Designing a minibinder against an archaeal DsrH like protein

The surface this binder covers, on a DsrH like protein from Archaea, combines an exposed strand edge, a neighbouring helix rich in nonpolar side chains, and a few charged residues at the rim. The binder, 81 residues long, meets it with strands and a helix of its own. Every structure and binding outcome here comes from computation, and none has been measured.

The target sequence: MNGGELLDDSENTTRDVFLLTKPPKSDRAKICLRLAALSKNAILYLAGDGVYNLLGDAIEALPSARIFACKEDLEARGVQPGRIAETHCDFYDILVEEMMLDGNRIYTF

The starting binder: GVKLVKVDVKYGKKENEMVVVASSNDTDDEILESILEMLLVAAKSQSSKKPSVLAVEIDGKSYELEIYKDITLEELREQLQ

A model of the two together, with the target as the first chain:
């Protein structure tokens, strides 16, 4: 249960919010995606070079995570979000409001 | 081991202030870059709500950063020095 020791396993009421800014080759990105897959209530935000994770298959295997990608960062890098990521012009507002909700656990990678 | 950066974000007591607390056991350059990217998100989110200050705590050390619409990651980095 070592992955669970890194994330406090609260009984399905706690949302784990992951901000991922590192590209797929980064160990930070690999760890982030592994932790998101273990979380019962995950939401993943991709910004910066983190949007490159949409080019791989690992992110499509996340069982229950909602995925948001920064439209500005996608456009700057020429990355298409596909069907799995939501893109919004108010990405920054959505993320910060999510971070401020009581009970959420917020991690940046 | 695995280094996690846990973050807490809230509005401050001052009208133009957002407070960010980042906790890591050991802030190396890669961890600092992740924190800076998060701070850039916070700065960009507040352009319409007009906070002009991020009160930042990283592993117990406090900073007061000036933010504005077109602030860059490099400008945030300089203010943490």

What does A42L do to the strength of the complex, given that A42, on the binder's first helix, only grazes target V96? It is predicted to strengthen it. Leucine reaches target M99, while binder E37 gains a hydrogen bond to target T21 and a salt bridge to K22. A few other contacts go, but the extra nonpolar bulk probably fills space that alanine leaves empty. This becomes the best design so far.

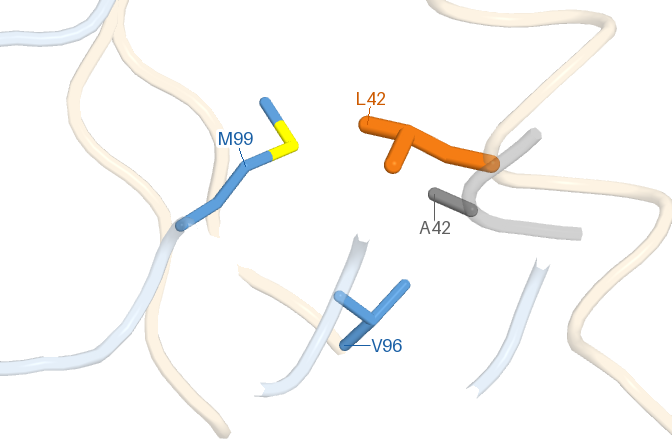
A42L beside target V96 and M99, with the old side chain gray, the new one orange and target residues blue. Here and below, any dashes link polar atoms that lie close in one sampled model; some don't hold up in repeat predictions, and the text doesn't count them.

Is V2T+K44L+S45Y a better binder, a worse one, or equivalent? Binder V2 brushes target I31, binder K44 and S45 rest on target Y92, and K44 also pairs with target E72. Far worse, the prediction says. The new tyrosine lies against target Y92, D93 and V96, but the E72 salt bridge is gone, which may contribute.

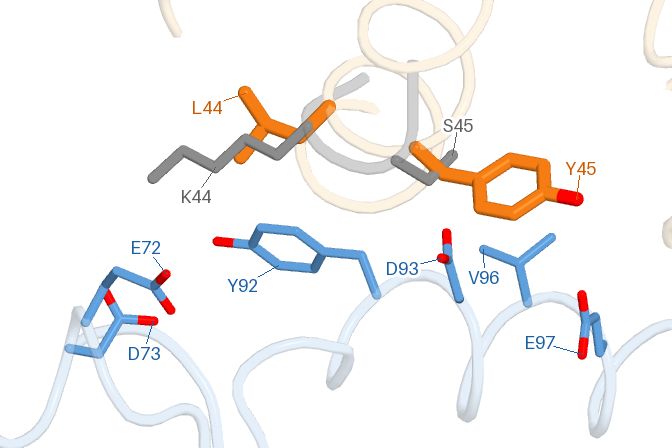
S45Y and K44L near target E72, Y92, D93 and V96.

Should V5A+K6E+K44N bind worse than the best design so far? Besides K44, it alters the first strand, where V5 shares a backbone hydrogen bond with target T108 and K6 leans on target Y107. Yes, it is expected to bind far worse. No reliable pose emerges; alanine, a poorer strand former than valine, may loosen the pairing.

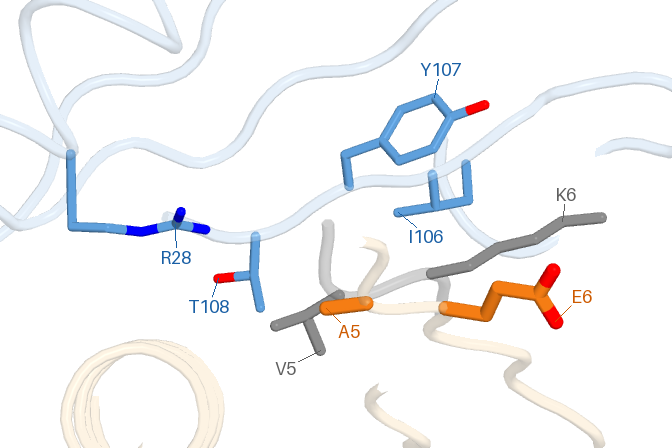
V5A and K6E laid onto the earlier pose, near target Y107 and T108.

Would V2I be worth keeping, at a first-strand position that hardly reaches target I31? Not especially; predicted binding barely changes. Isoleucine makes the same glancing contact, so its extra carbon seems to find little to do.

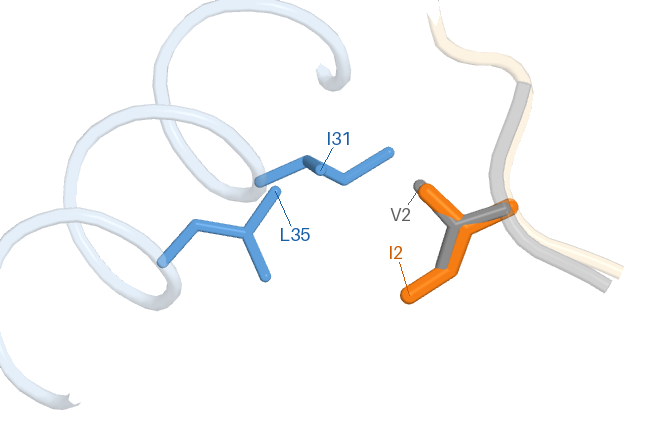
V2I beside target I31 and L35.

Is binding enhanced by L42I, which replaces the leucine lying against target M99? No, it is essentially unaltered in the model. Isoleucine loses M99 and skims target V96, while binder V41 picks up target L95. Nonpolar bulk at position 42 may therefore matter more than any one contact.

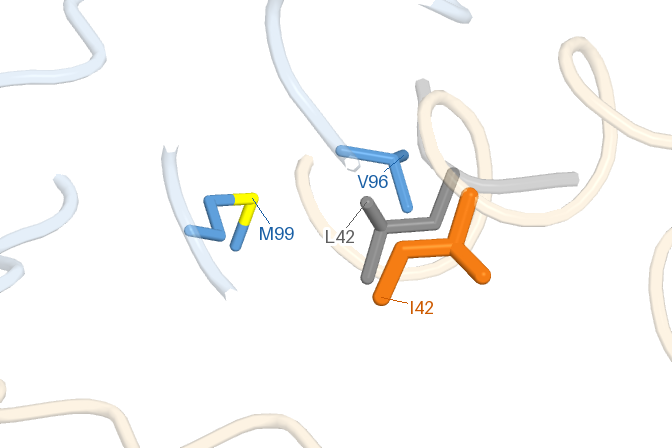
L42I with target V96 and M99.

What does V5D+K10M+S34Y do to the complex? Binder V5 pairs with target T108, binder K10 grazes target M100, and S34, on the binder helix, hydrogen bonds to target K22 and touches F109. The swaps are predicted to weaken it greatly, leaving no dependable pose. Aspartate suits strands poorly and tyrosine may crowd the serine's site, but the two effects cannot be separated.

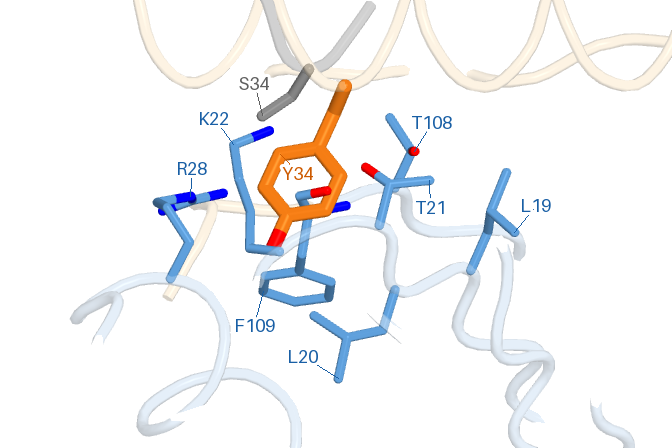
S34Y laid onto the earlier pose, among target K22, T108 and F109.

How does S34T, at that same serine beside target K22 and F109, compare with the best design so far? It is computed to be equivalent. Threonine retains both contacts and adds target T108, probably fitting because it too is small and carries a hydroxyl.

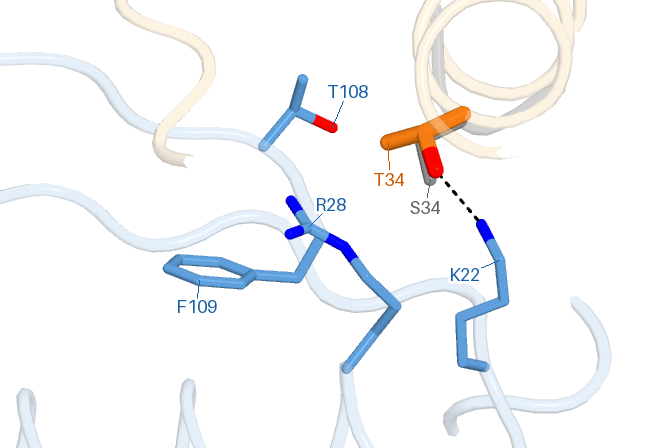
S34T with target K22, T108 and F109.

Should we expect weaker binding from M18Y, where the second strand's methionine covers target V96 and M100? Yes, the prediction is worse. Tyrosine holds only M100, and binder L42 moves from target M99 to V96. A rigid ring may follow this surface less well than a flexible chain.

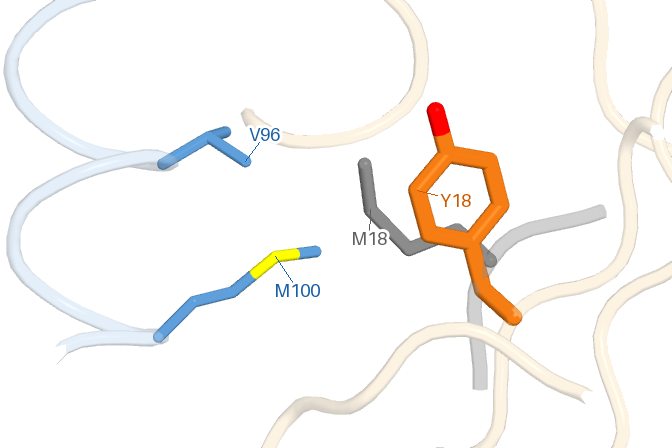
M18Y against target V96 and M100.

If K6M+S34V+S45R were adopted, would it earn its place? The old residues touch, in turn, target Y107, K22 with F109, and Y92. No, predicted binding declines sharply. The binder sits differently, with V34 on target L19 and Y92, R45 bridging to target D93 and E97, and M6 without a lasting partner. The new salt bridges apparently cannot replace the old arrangement.

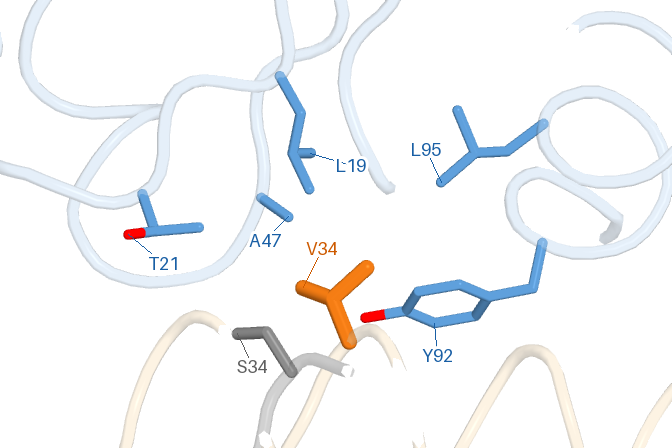
S34V near target L19 and Y92, with the old binder laid onto the new pose.

Does L4F+V5E+K44P enhance binding? Binder L4 lies on target Y107 and F109, V5 pairs with target T108, and K44 holds target E72 and Y92. No, modelled binding is greatly diminished, with no trustworthy placement. Proline may disrupt the helix, and glutamate may be unwelcome where valine packed.

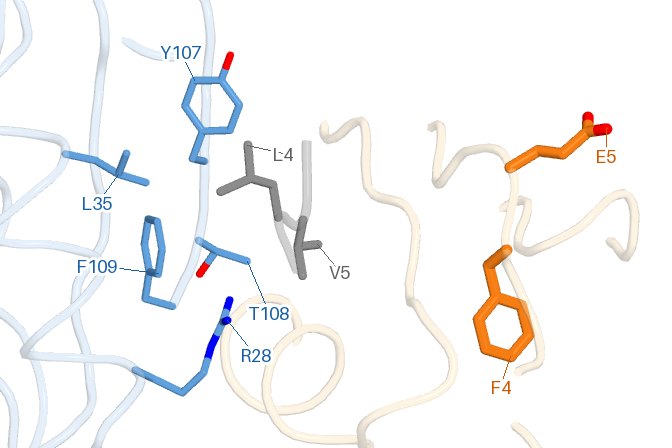
L4F and V5E laid onto the earlier pose, by target Y107, T108 and F109.

What happens to the complex with V2M+E30W+E37H? Binder V2 skims target I31, E30 rests on target R28, and E37 bonds to target T21 and K22. It is predicted to become much weaker. Methionine reaches target I31 and L35 and tryptophan stays on R28, but histidine touches T21 with neither polar bond. Removing two acids beside a basic patch is a plausible cause.

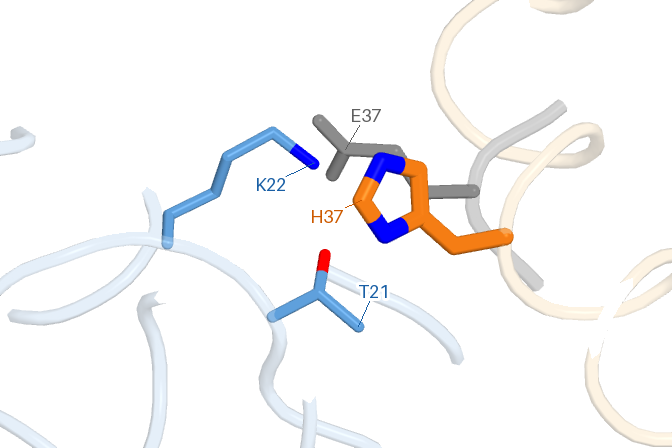
E37H beside target T21 and K22.

Is Y11F+V19T+M38L better, worse, or equivalent? Binder Y11 touches target M100, binder V19 has no stable contact, and binder M38 sits on target L19 and T108. It is a far worse binder by prediction. Yet phenylalanine and leucine keep those partners, leucine adds target M99, and threonine stays out of contact, so the contacts do not explain the loss.

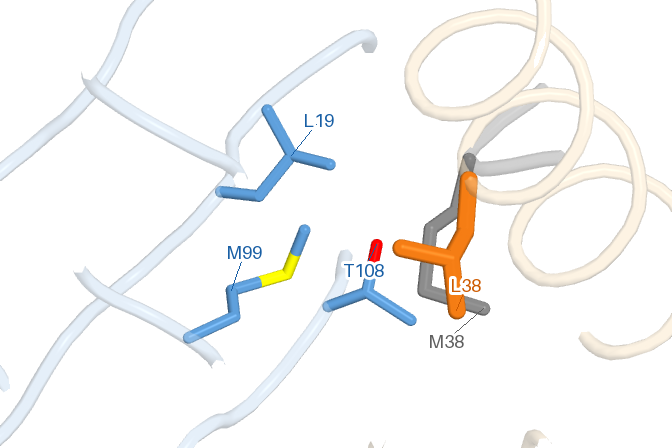
M38L among target L19, M99 and T108.

Should N16Q+T27S+L42F bind worse than the best design so far? Neither N16, on the second strand, nor T27, in a loop, holds the target, while L42 meets target M99. No, it is expected to bind better. Phenylalanine spans target V96, M99 and M100. Glutamine hydrogen bonds to the backbone of target M99 and L101 and touches M100 and I106. The pose shifts, and the binder's second strand takes over from the first in pairing with the target's strand edge. Fuller coverage of the nonpolar helix may explain the gain, though no swap is isolated. All three carry forward in the new best design so far.

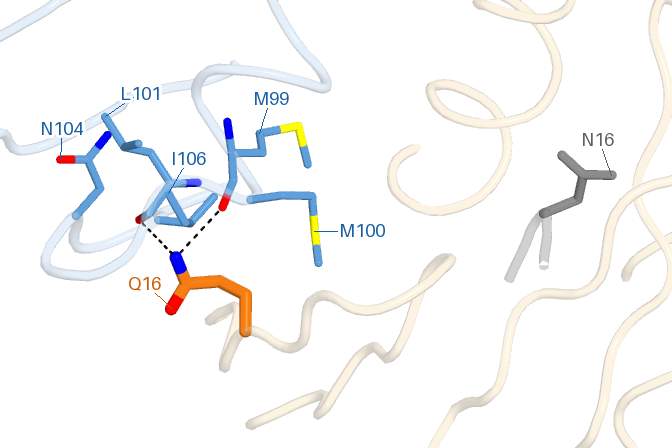
N16Q near target M99, M100, L101 and I106, with the old binder laid onto the new pose.

Would F42Y, on the ring now spanning target V96, M99 and M100, be worth adopting? Not especially; computed binding hardly moves. Tyrosine covers the same residues, suggesting that the ring does the work and the hydroxyl is tolerated.

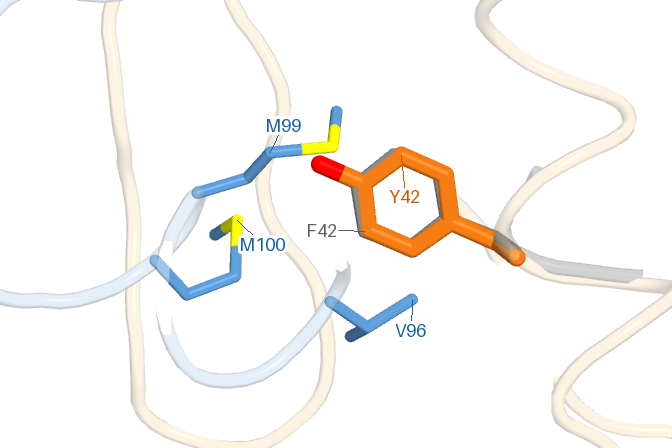
F42Y against target V96, M99 and M100.

Is binding enhanced by K14I, where a second-strand lysine lies along target M100? No, it is predicted to be essentially unaltered. Isoleucine touches M100 too, and lysine's carbon chain presumably already supplies what that contact needs.

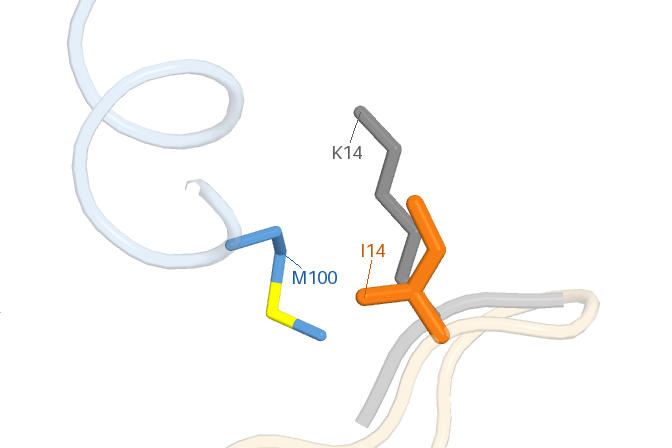
K14I beside target M100.

What does V41I, at a helix position resting on target Y92 and L95, do to the strength of the complex? Nothing notable in the model. Isoleucine also reaches target L19, so there seems to be room for another carbon but little reward.

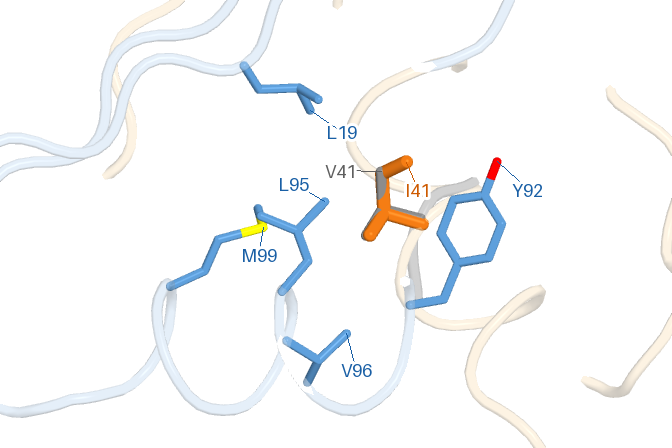
V41I among target L19, Y92 and L95.

How would you rate Y11A, which takes a first-strand ring off target V96? The prediction is an equivalent binder. Alanine only brushes target M100, which suggests that the ring bears little load in this pose.

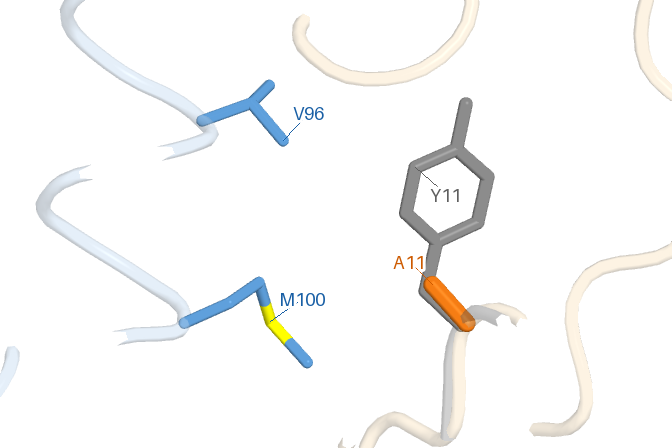
Y11A near target V96 and M100.

Should Q16N+V19T+S23T bind worse? Along the second strand, Q16 bonds to the backbone of target M99 and L101, V19 pairs with target I106 and T108, and S23 touches target D27. No, predicted binding is about the same. Asparagine finds the backbone of target M99 and N104, T19 preserves the pairing, and T23 grazes target D27, R28 and I31. Either amide appears to serve, and threonine shares valine's strand-friendly branching.

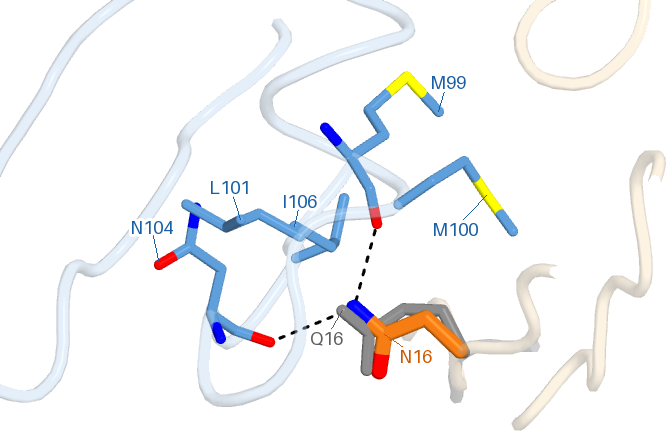
Q16N with target M99, L101 and N104.

Would M18I+M38L+Q46L be worth keeping? Binder M18 contacts target M99 and I106, M38 contacts target T108, and the loop residue Q46 has no regular partner. Not especially; expected binding changes little. Isoleucine keeps I106, L38 moves to target M99, and L46 stays clear, so one nonpolar contact may compensate for another.

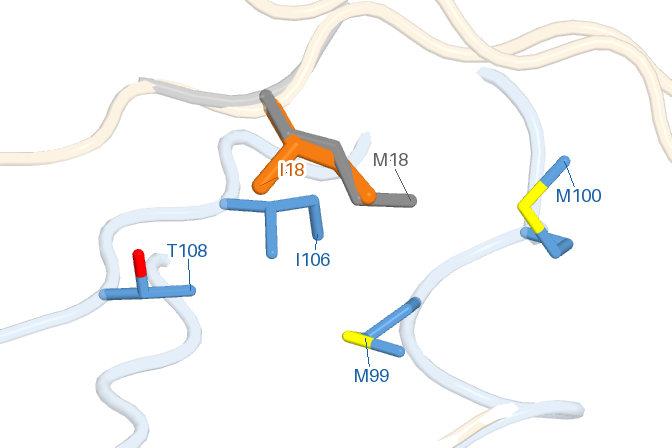
M18I near target M99 and I106.

The best design overall carries N16Q+T27S+A42F relative to the start, and is predicted to bind far better than the starting binder, with a confidently modelled interface.

Its sequence: GVKLVKVDVKYGKKEQEMVVVASSNDSDDEILESILEMLLVFAKSQSSKKPSVLAVEIDGKSYELEIYKDITLEELREQLQ

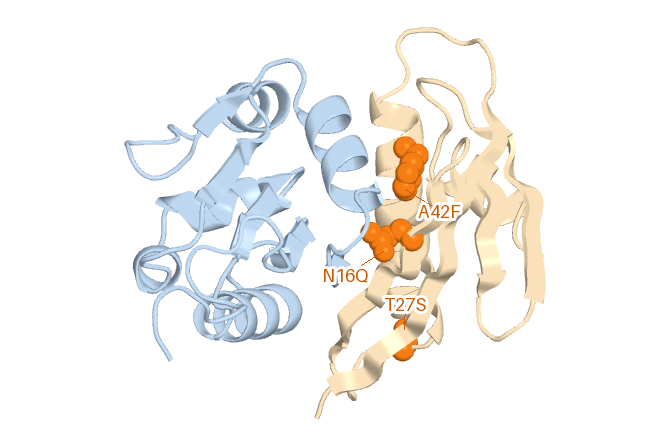
The final complex, target pale blue and binder pale orange, with side chains that differ from the start as orange spheres.

So what does this target want? The predictions favor a large nonpolar side chain at binder position 42, with phenylalanine or tyrosine covering target V96, M99 and M100, supported by aliphatic side chains at binder positions 18, 38 and 41. They favor an amide at position 16 that can reach the target backbone, and strand-forming residues at binder positions 19 and 21 to pair along target I106 to T108. At the rim, the favored design sets binder E37 against target T21 and K22, binder D26 and a small hydroxyl at position 34 against target R28, and binder K44 and S45 on target Y92.

Binder positions 11 and 14 look forgiving in the final pose. The warnings all come from the earlier pose, where the predictions disfavor tyrosine at position 18 and combinations that disturb the pairing strand, strip acids from beside the basic patch, or replace K44 or S45. Because those combinations change several residues at once, they point to regions to treat carefully more than to single culprits.